Q: A tyrosine sits on a strand of the target, the bacterial cell filamentation protein Fic, beside a hydrophobic patch. What are the starting sequences?

Target: MLPEKSNSEILLYQTEDGQLKIQVRLENETVWLTQAHMVELFQTTKQNISLHIKNIFEEGELDEKSVVKEYLTTATDGKNYKVNYYNLDVIISM

Minibinder, the first baseline: SEEREIIRTFSLAARFPRIRILFPIFILMFINRGDYDMAQFLQLVLDGVSPNSPRLHRILRRILRRERRLIRRIKRAFRRLIKRFQ

The predicted pose of the binder on its target:
Amino acid sequence: MLPEKSNSEILLYQTEDGQLKIQVRLENETVWLTQAHMVELFQTTKQNISLHIKNIFEEGELDEKSVVKEYLTTATDGKNYKVNYYNLDVIISM
Amino acid sequence: SEEREIIRTFSLAARFPRIRILFPIFILMFINRGDYDMAQFLQLVLDGVSPNSPRLHRILRRILRRERRLIRRIKRAFRRLIKRFQ
Repeated sequence: MLPEKSNSEILLYQTEDGQLKIQVRLENETVWLTQAHMVELFQTTKQNISLHIKNIFEEGELDEKSVVKEYLTTATDGKNYKVNYYNLDVIISM
Repeated sequence: SEEREIIRTFSLAARFPRIRILFPIFILMFINRGDYDMAQFLQLVLDGVSPNSPRLHRILRRILRRERRLIRRIKRAFRRLIKRFQ
């Protein structure tokens, strides 16, 4: 099976007051968020998000390979960085 | 009843801006999956349809027959978020 070219859509969503803006990737019939966006969305710390994600996987309810995906993201310095994205199953398990 | 609890939780969640933003995101995702009952349920809640609406309850009953685990997980996630933002 050929790896699918990234045909994902990146969508910007914001609150009515514009104070929260998140970019969501729509791919493989699900939504994907970075850890940073989950921090903003849930108004918590990166540390707390990381702990919850670790607990979700340690409980064995979710298969990490199916709910985490890496994407190359170009930073403002022009360099590419590997960034982890987490799908709906992780988002609703938080 | 479970139906009323779900409707109350989703309706309350839609009143918090940081939770409400998830509704159009989830609606689009469910449309892409072909899950039109979930998409329609979320849209009706977002539009503020009465919690007593027979249409809302009919759609929810279909969801509970086919996807009870999924809607329960979303309800729990909304409850956790509501507690954070209250």

A: Every structure and outcome here is computed, not measured. That tyrosine is Y13. The binder meets Fic with helix 2, which includes positions 18 to 33, and helix 5, which includes 73 to 85. Changes are always in the binder, and the residues they touch are Fic's.

Q: I21 touches Y13, Q14 and I22; I25 touches Y13, V24 and V31; F85 touches F42 and Q43. Would I21→L, I25→V and F85→L disrupt binding?

A: No, predicted binding looks undisturbed, and the baseline stays. L21 adds T15 and L20, V25 keeps the same partners, and L85 loses F42 while binder R84 reaches T44. These conservative hydrophobic swaps seem to balance out.

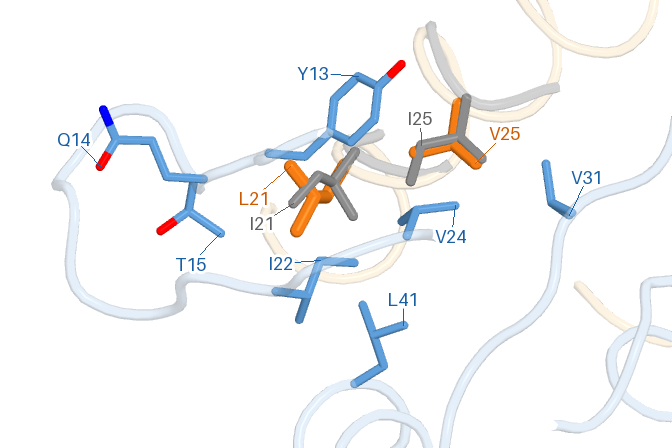
I21→L and I25→V near Fic's Y13 and V24, with old side chains gray, new ones orange and target residues blue. The close-ups each come from a single predicted structure, whose polar contacts are dashed; the text goes by what most predictions agree on, which may be fewer bonds.

Q: L28 rests against L26, L81 against F42, and R84 grazes F42. Do L28→M, L81→N and R84→L weaken or strengthen binding?

A: They weaken predicted binding greatly, leaving no reliable placement. Polar asparagine may be a poor cover for F42's ring.

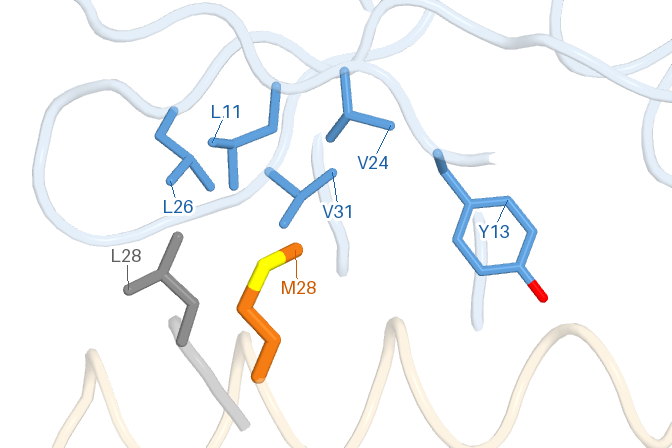
L28→M near Fic's Y13 and L26.

Q: Which way does affinity move with L28→D and N32→Q, where L28 touches L26 and N32 only brushes L26 and E29?

A: Upward, by prediction, and this mutant becomes the baseline. D28 hydrogen-bonds to Y13, while the longer Q32 lies against L26 and E29 and bonds to E29's backbone. Binder R20 gains a salt bridge to E16 and M29 reaches L26, though L22 leaves L41. Polar partners seem to suit this edge, but neither change is isolated.

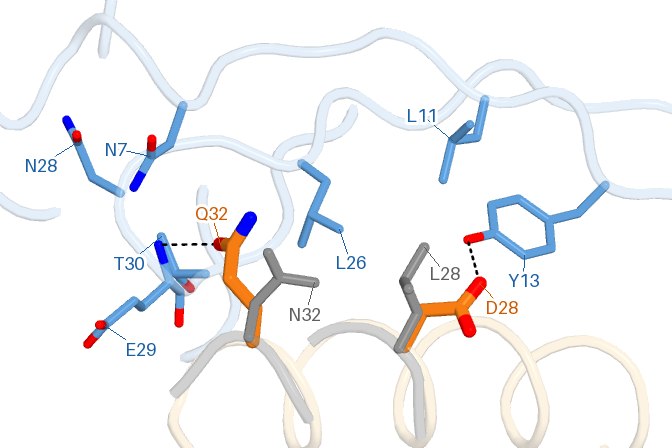
L28→D and N32→Q near Fic's Y13, L26 and E29.

Q: L22 now skims L41 and F42, and Q32 holds E29's backbone. R73 salt-bridges D89, bonds to its backbone and to S93, and touches I92. How would L22→Y, Q32→V and R73→K change engagement?

A: Modelled engagement weakens sharply. Y22 reaches L41, but V32 cannot make the backbone bond, and K73 trades D89 and S93 for E61. Binder R18 also loses E40's backbone, and F85 loses F42. The missing hydrogen bonds probably matter.

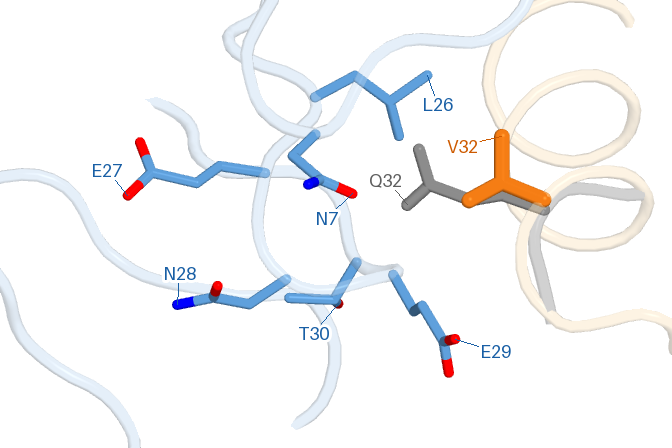
Q32→V near Fic's L26 and E29.

Q: I25 sits against Y13, V24 and V31, F26 against L88, and R73 holds D89 and S93. Would I25→V, F26→R and R73→S disrupt binding?

A: Yes, severely, in a prediction that finds no dependable arrangement. V25 appears in a tolerated mutant, so suspicion falls on the charge beside L88 and a serine too short to replace arginine.

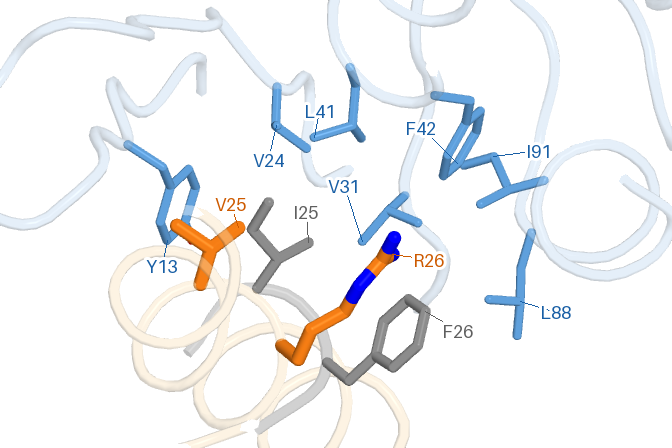
I25→V and F26→R laid onto the baseline pose, near Fic's V31 and L88.

Q: L22 lightly touches L41 and F42, and R84 bonds to F42's backbone. Do L22→K and R84→K weaken or strengthen binding?

A: They weaken it heavily in the model, and docking becomes uncertain. K22 would bring charge near hydrophobic side chains, and K84 may not reproduce arginine's bond.

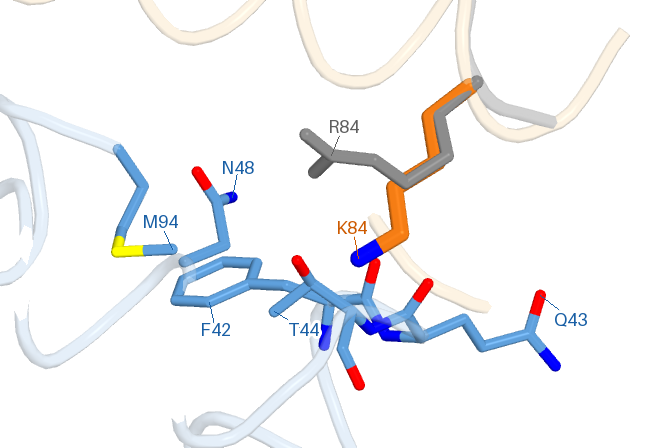
R84→K laid onto the baseline pose, near Fic's F42 and T44.

Q: R18 touches L20 and Q43 and bonds to E40's backbone, D28 bonds to Y13, and R73 holds D89 and S93. Where does affinity go with R18→K, D28→E and R73→K?

A: Far downward, by prediction. K18 bonds to Q43 instead of E40, E28 loses Y13 and approaches the like-charged E9, and K73 again turns to E61. Binder Q32 also loses E29. Keeping the charge apparently cannot make up for altered length and geometry.

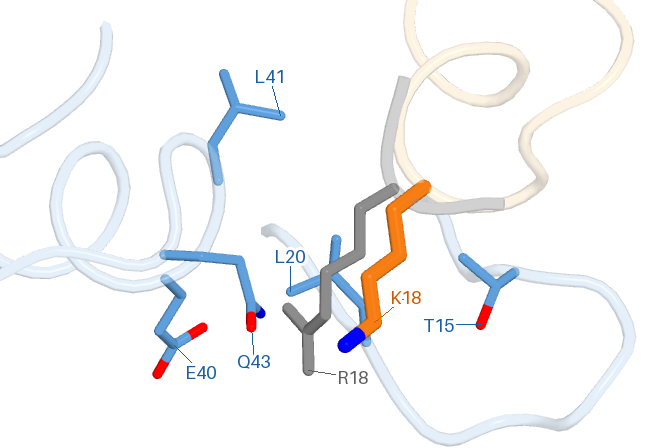
R18→K near Fic's L20, E40 and Q43.

Q: How would I21→P and R84→E change engagement, given I21's contacts with Y13, Q14 and I22 and R84's bond to F42's backbone?

A: Predicted engagement is much weaker, with no settled pose. Proline may distort helix 2, and glutamate cannot donate a hydrogen bond to a backbone carbonyl.

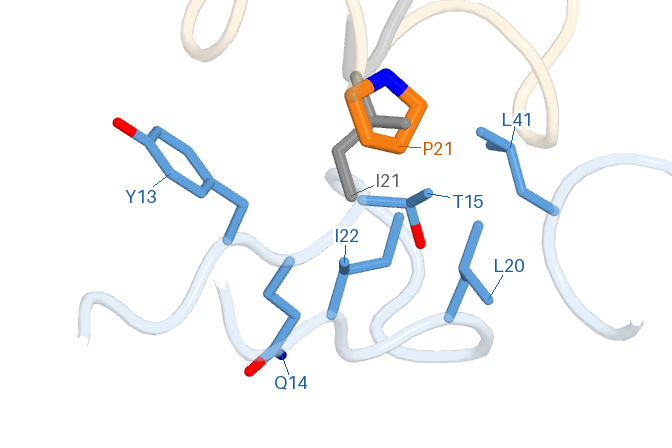
I21→P near Fic's Y13, Q14 and I22.

Q: R18 holds E40's backbone, I25 meets Y13, V24 and V31, and F26 covers L88. Would R18→F, I25→L and F26→E disrupt binding?

A: Yes, predicted binding suffers badly, and placement is unresolved. Phenylalanine cannot make R18's bond, and glutamate probably suits the hydrophobic L88 poorly.

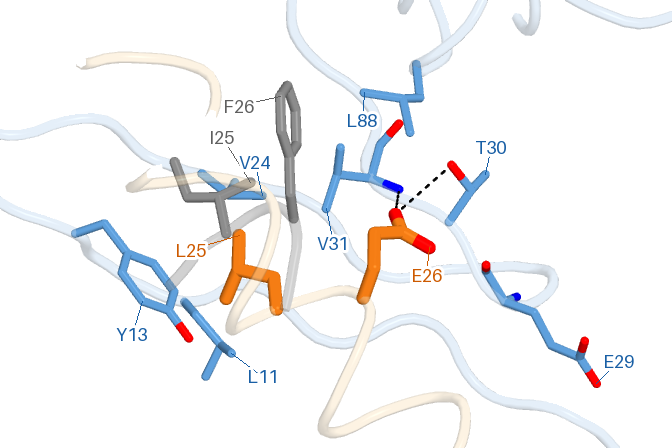
I25→L and F26→E near Fic's V24, V31 and L88.

Q: R33 lies along E29 and bonds to its backbone, while F85 touches F42 and Q43. Do R33→E and F85→K weaken or strengthen binding?

A: Expected binding is far weaker, without a trustworthy complex. E33 would face another acid, and K85 would put charge where a ring meets F42.

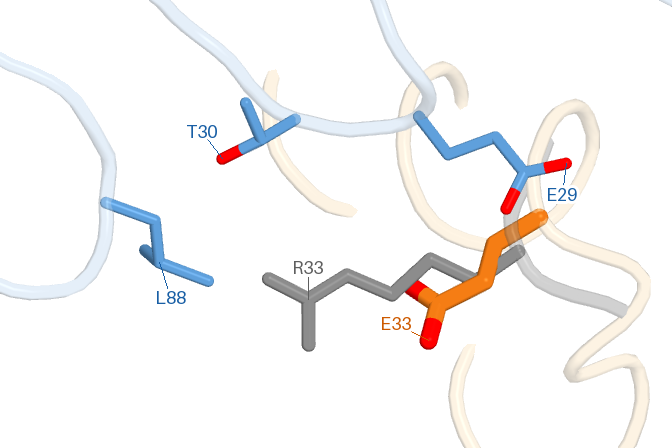
R33→E near Fic's E29 and T30.

Q: R18 bonds to E40's backbone, and M29 nestles among L26, T30, V31 and L88. Which way does affinity move with R18→K and M29→D?

A: Steeply downward in the model, with no clear binding mode. Burying aspartate in that largely hydrophobic pocket is likely costly, and lysine may again miss E40.

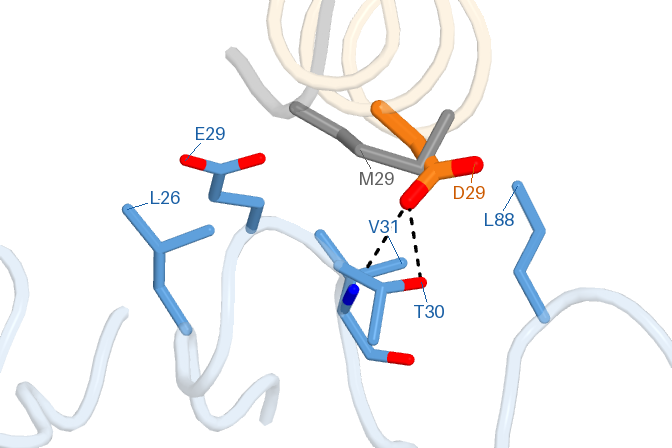
M29→D near Fic's L26, V31 and L88.

Q: F26 touches L88, A77 touches I92, and L81 touches F42. How would F26→H, A77→L and L81→Y change engagement?

A: They weaken modelled engagement greatly, and the binder shifts. H26 moves to V31, L77 meets L88, D89 and I92, and Y81 leaves F42, just grazing I92. Binder R18 loses L20, E40 and Q43. New contacts elsewhere, including R33's salt bridge to E9, apparently cannot compensate.

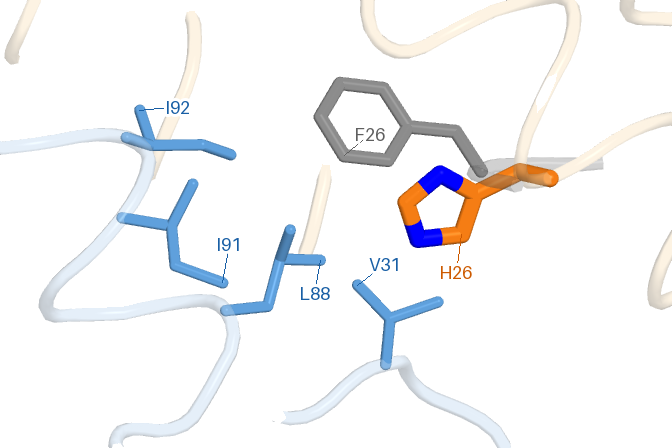
F26→H near Fic's V31 and L88.

Q: R20 salt-bridges E16, and A77 touches I92. Would R20→Y and A77→I disrupt binding?

A: Yes, the predicted loss is large and the pose doubtful. Tyrosine gives up the charge pairing, and isoleucine, branched near the backbone, may fit awkwardly against I92.

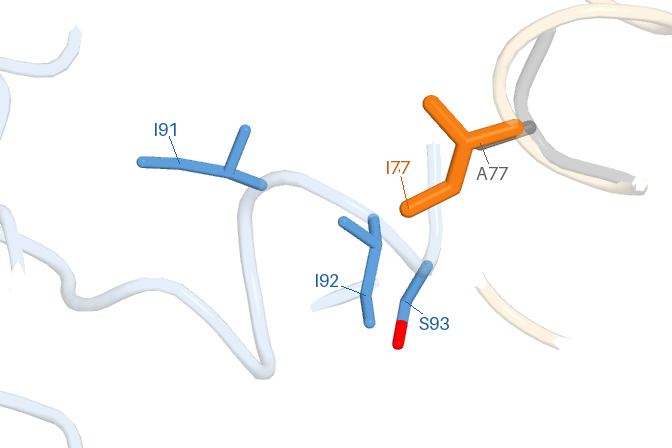
A77→I laid onto the baseline pose, near Fic's I91 and I92.

Q: R18 holds E40's backbone, I21 meets Y13, Q14 and I22, and R73 holds D89 and S93. Do R18→N, I21→F and R73→F weaken or strengthen binding?

A: They weaken computed binding drastically, and no convincing fit emerges. Both arginines' bonding networks are probably lost, and F21 may crowd the strand.

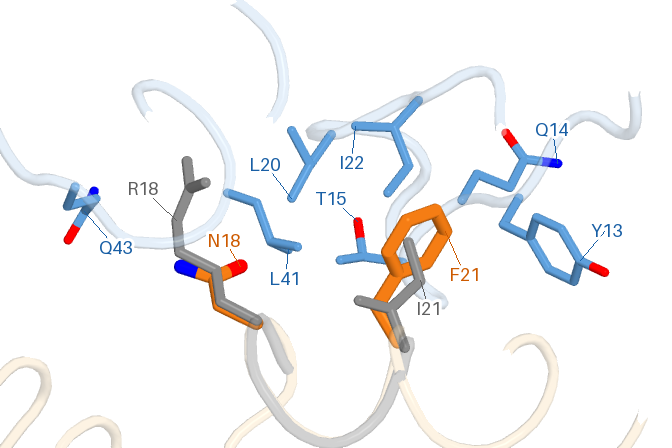
R18→N and I21→F laid onto the baseline pose, near Fic's Y13, L20 and Q43.

Q: I25 touches Y13, V24 and V31, while R33 and R84 bond to the backbone at E29 and F42. Where does affinity go with I25→M, R33→L and R84→K?

A: Far downward, by prediction, with the binder's position uncertain. Leucine cannot make R33's bond, and flexible methionine may fill I25's place less snugly.

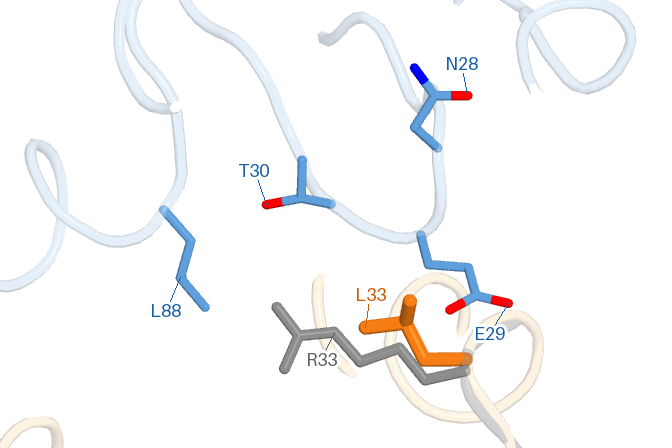
R33→L laid onto the baseline pose, near Fic's E29 and T30.

Q: I21 and I25 both touch Y13, and R73 pairs with D89. How would I21→K, I25→M and R73→K change engagement?

A: Predicted engagement drops sharply, leaving no credible docking. K21 brings charge to a hydrophobic contact, and K73 misses D89 in the other mutants that carry it.

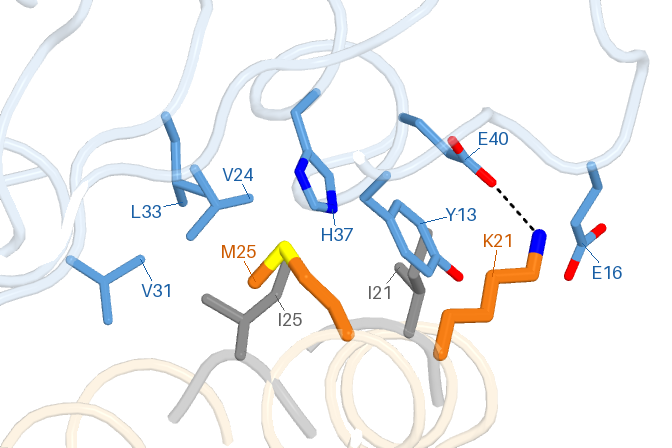
I21→K and I25→M near Fic's Y13, V24 and V31.

Q: R18 bonds to E40's backbone, and I25 fits against Y13, V24 and V31. Would R18→S and I25→W disrupt binding?

A: Yes, severely, according to the model, which cannot place the binder reliably. Serine is probably too short to reach E40, and tryptophan too bulky for that hollow.

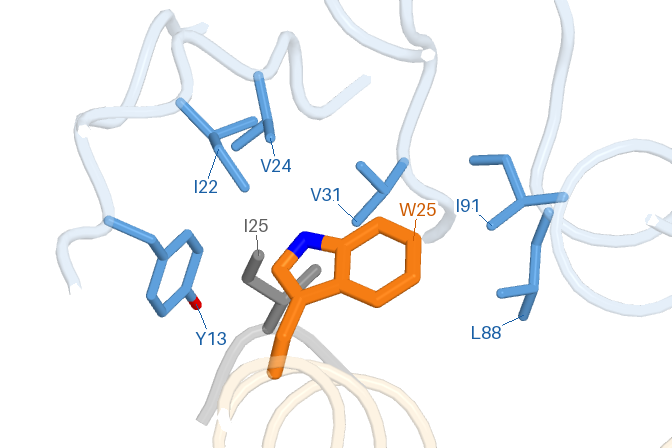
I25→W near Fic's Y13, V24 and V31.

Q: S1, in a loop, and L12, in helix 1, make no lasting contact with Fic, while A77 touches I92. Do S1→Q, L12→E and A77→F weaken or strengthen binding?

A: They strengthen predicted binding greatly, giving a new baseline. F77 spans F42, I91 and I92, while Q1 and E12 stay clear of Fic. Binder I21 trades I22 for L20, D28 settles against Y13, and M29 and Q32 leave L26. The ring plausibly fills space that alanine leaves empty, though no mutant isolates it. Leucine and isoleucine here appear in much poorer mutants, so shape or the accompanying changes may matter.

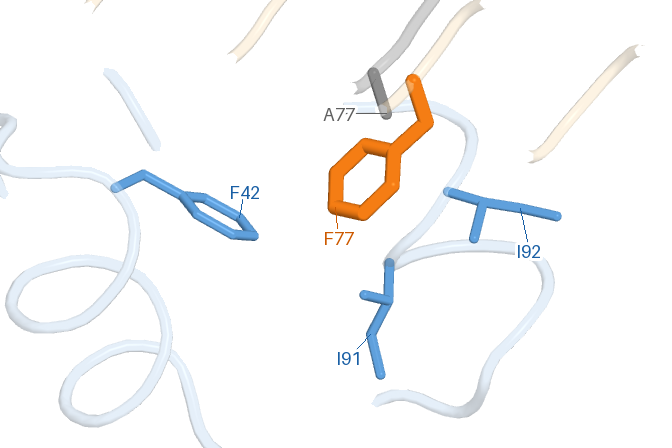
A77→F near Fic's F42, I91 and I92.

Q: Which design is best overall?

A: That last one, carrying S1→Q, L12→E, L28→D, N32→Q and A77→F. Its interface is confidently modelled, and it is predicted to bind far better than the start.

Final design: QEEREIIRTFSEAARFPRIRILFPIFIDMFIQRGDYDMAQFLQLVLDGVSPNSPRLHRILRRILRRERRLIRRIKRFFRRLIKRFQ

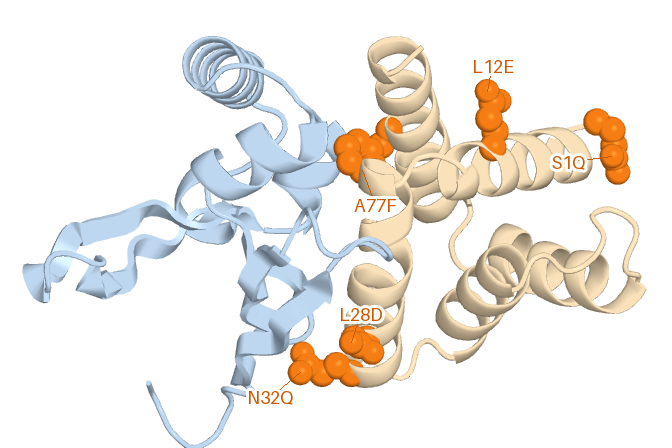
The final complex, with Fic pale blue, the binder pale orange and side chains that differ from the start as orange spheres.

Q: What does Fic want from a binder?

A: The predictions favor a hydrophobic center with polar edges. On helix 2, that means medium aliphatic side chains at 21 and 25 against Y13 and its neighbors, F26 against L88, and M29 against V31 and L88. On helix 5, it means F77 against F42, I91 and I92, with hydrophobic residues at 81 and 85 near F42.

Around these, they favor D28 bonding to Y13, Q32 and R33 to E29's backbone, R18 to E40's and R84 to F42's, with R20 and R73 pairing with E16 and D89.

They disfavor charge in the hydrophobic center, proline in helix 2, tryptophan at 25 and replacing those arginines, even with lysine. Every mutant combines changes, so each single-position preference remains an inference.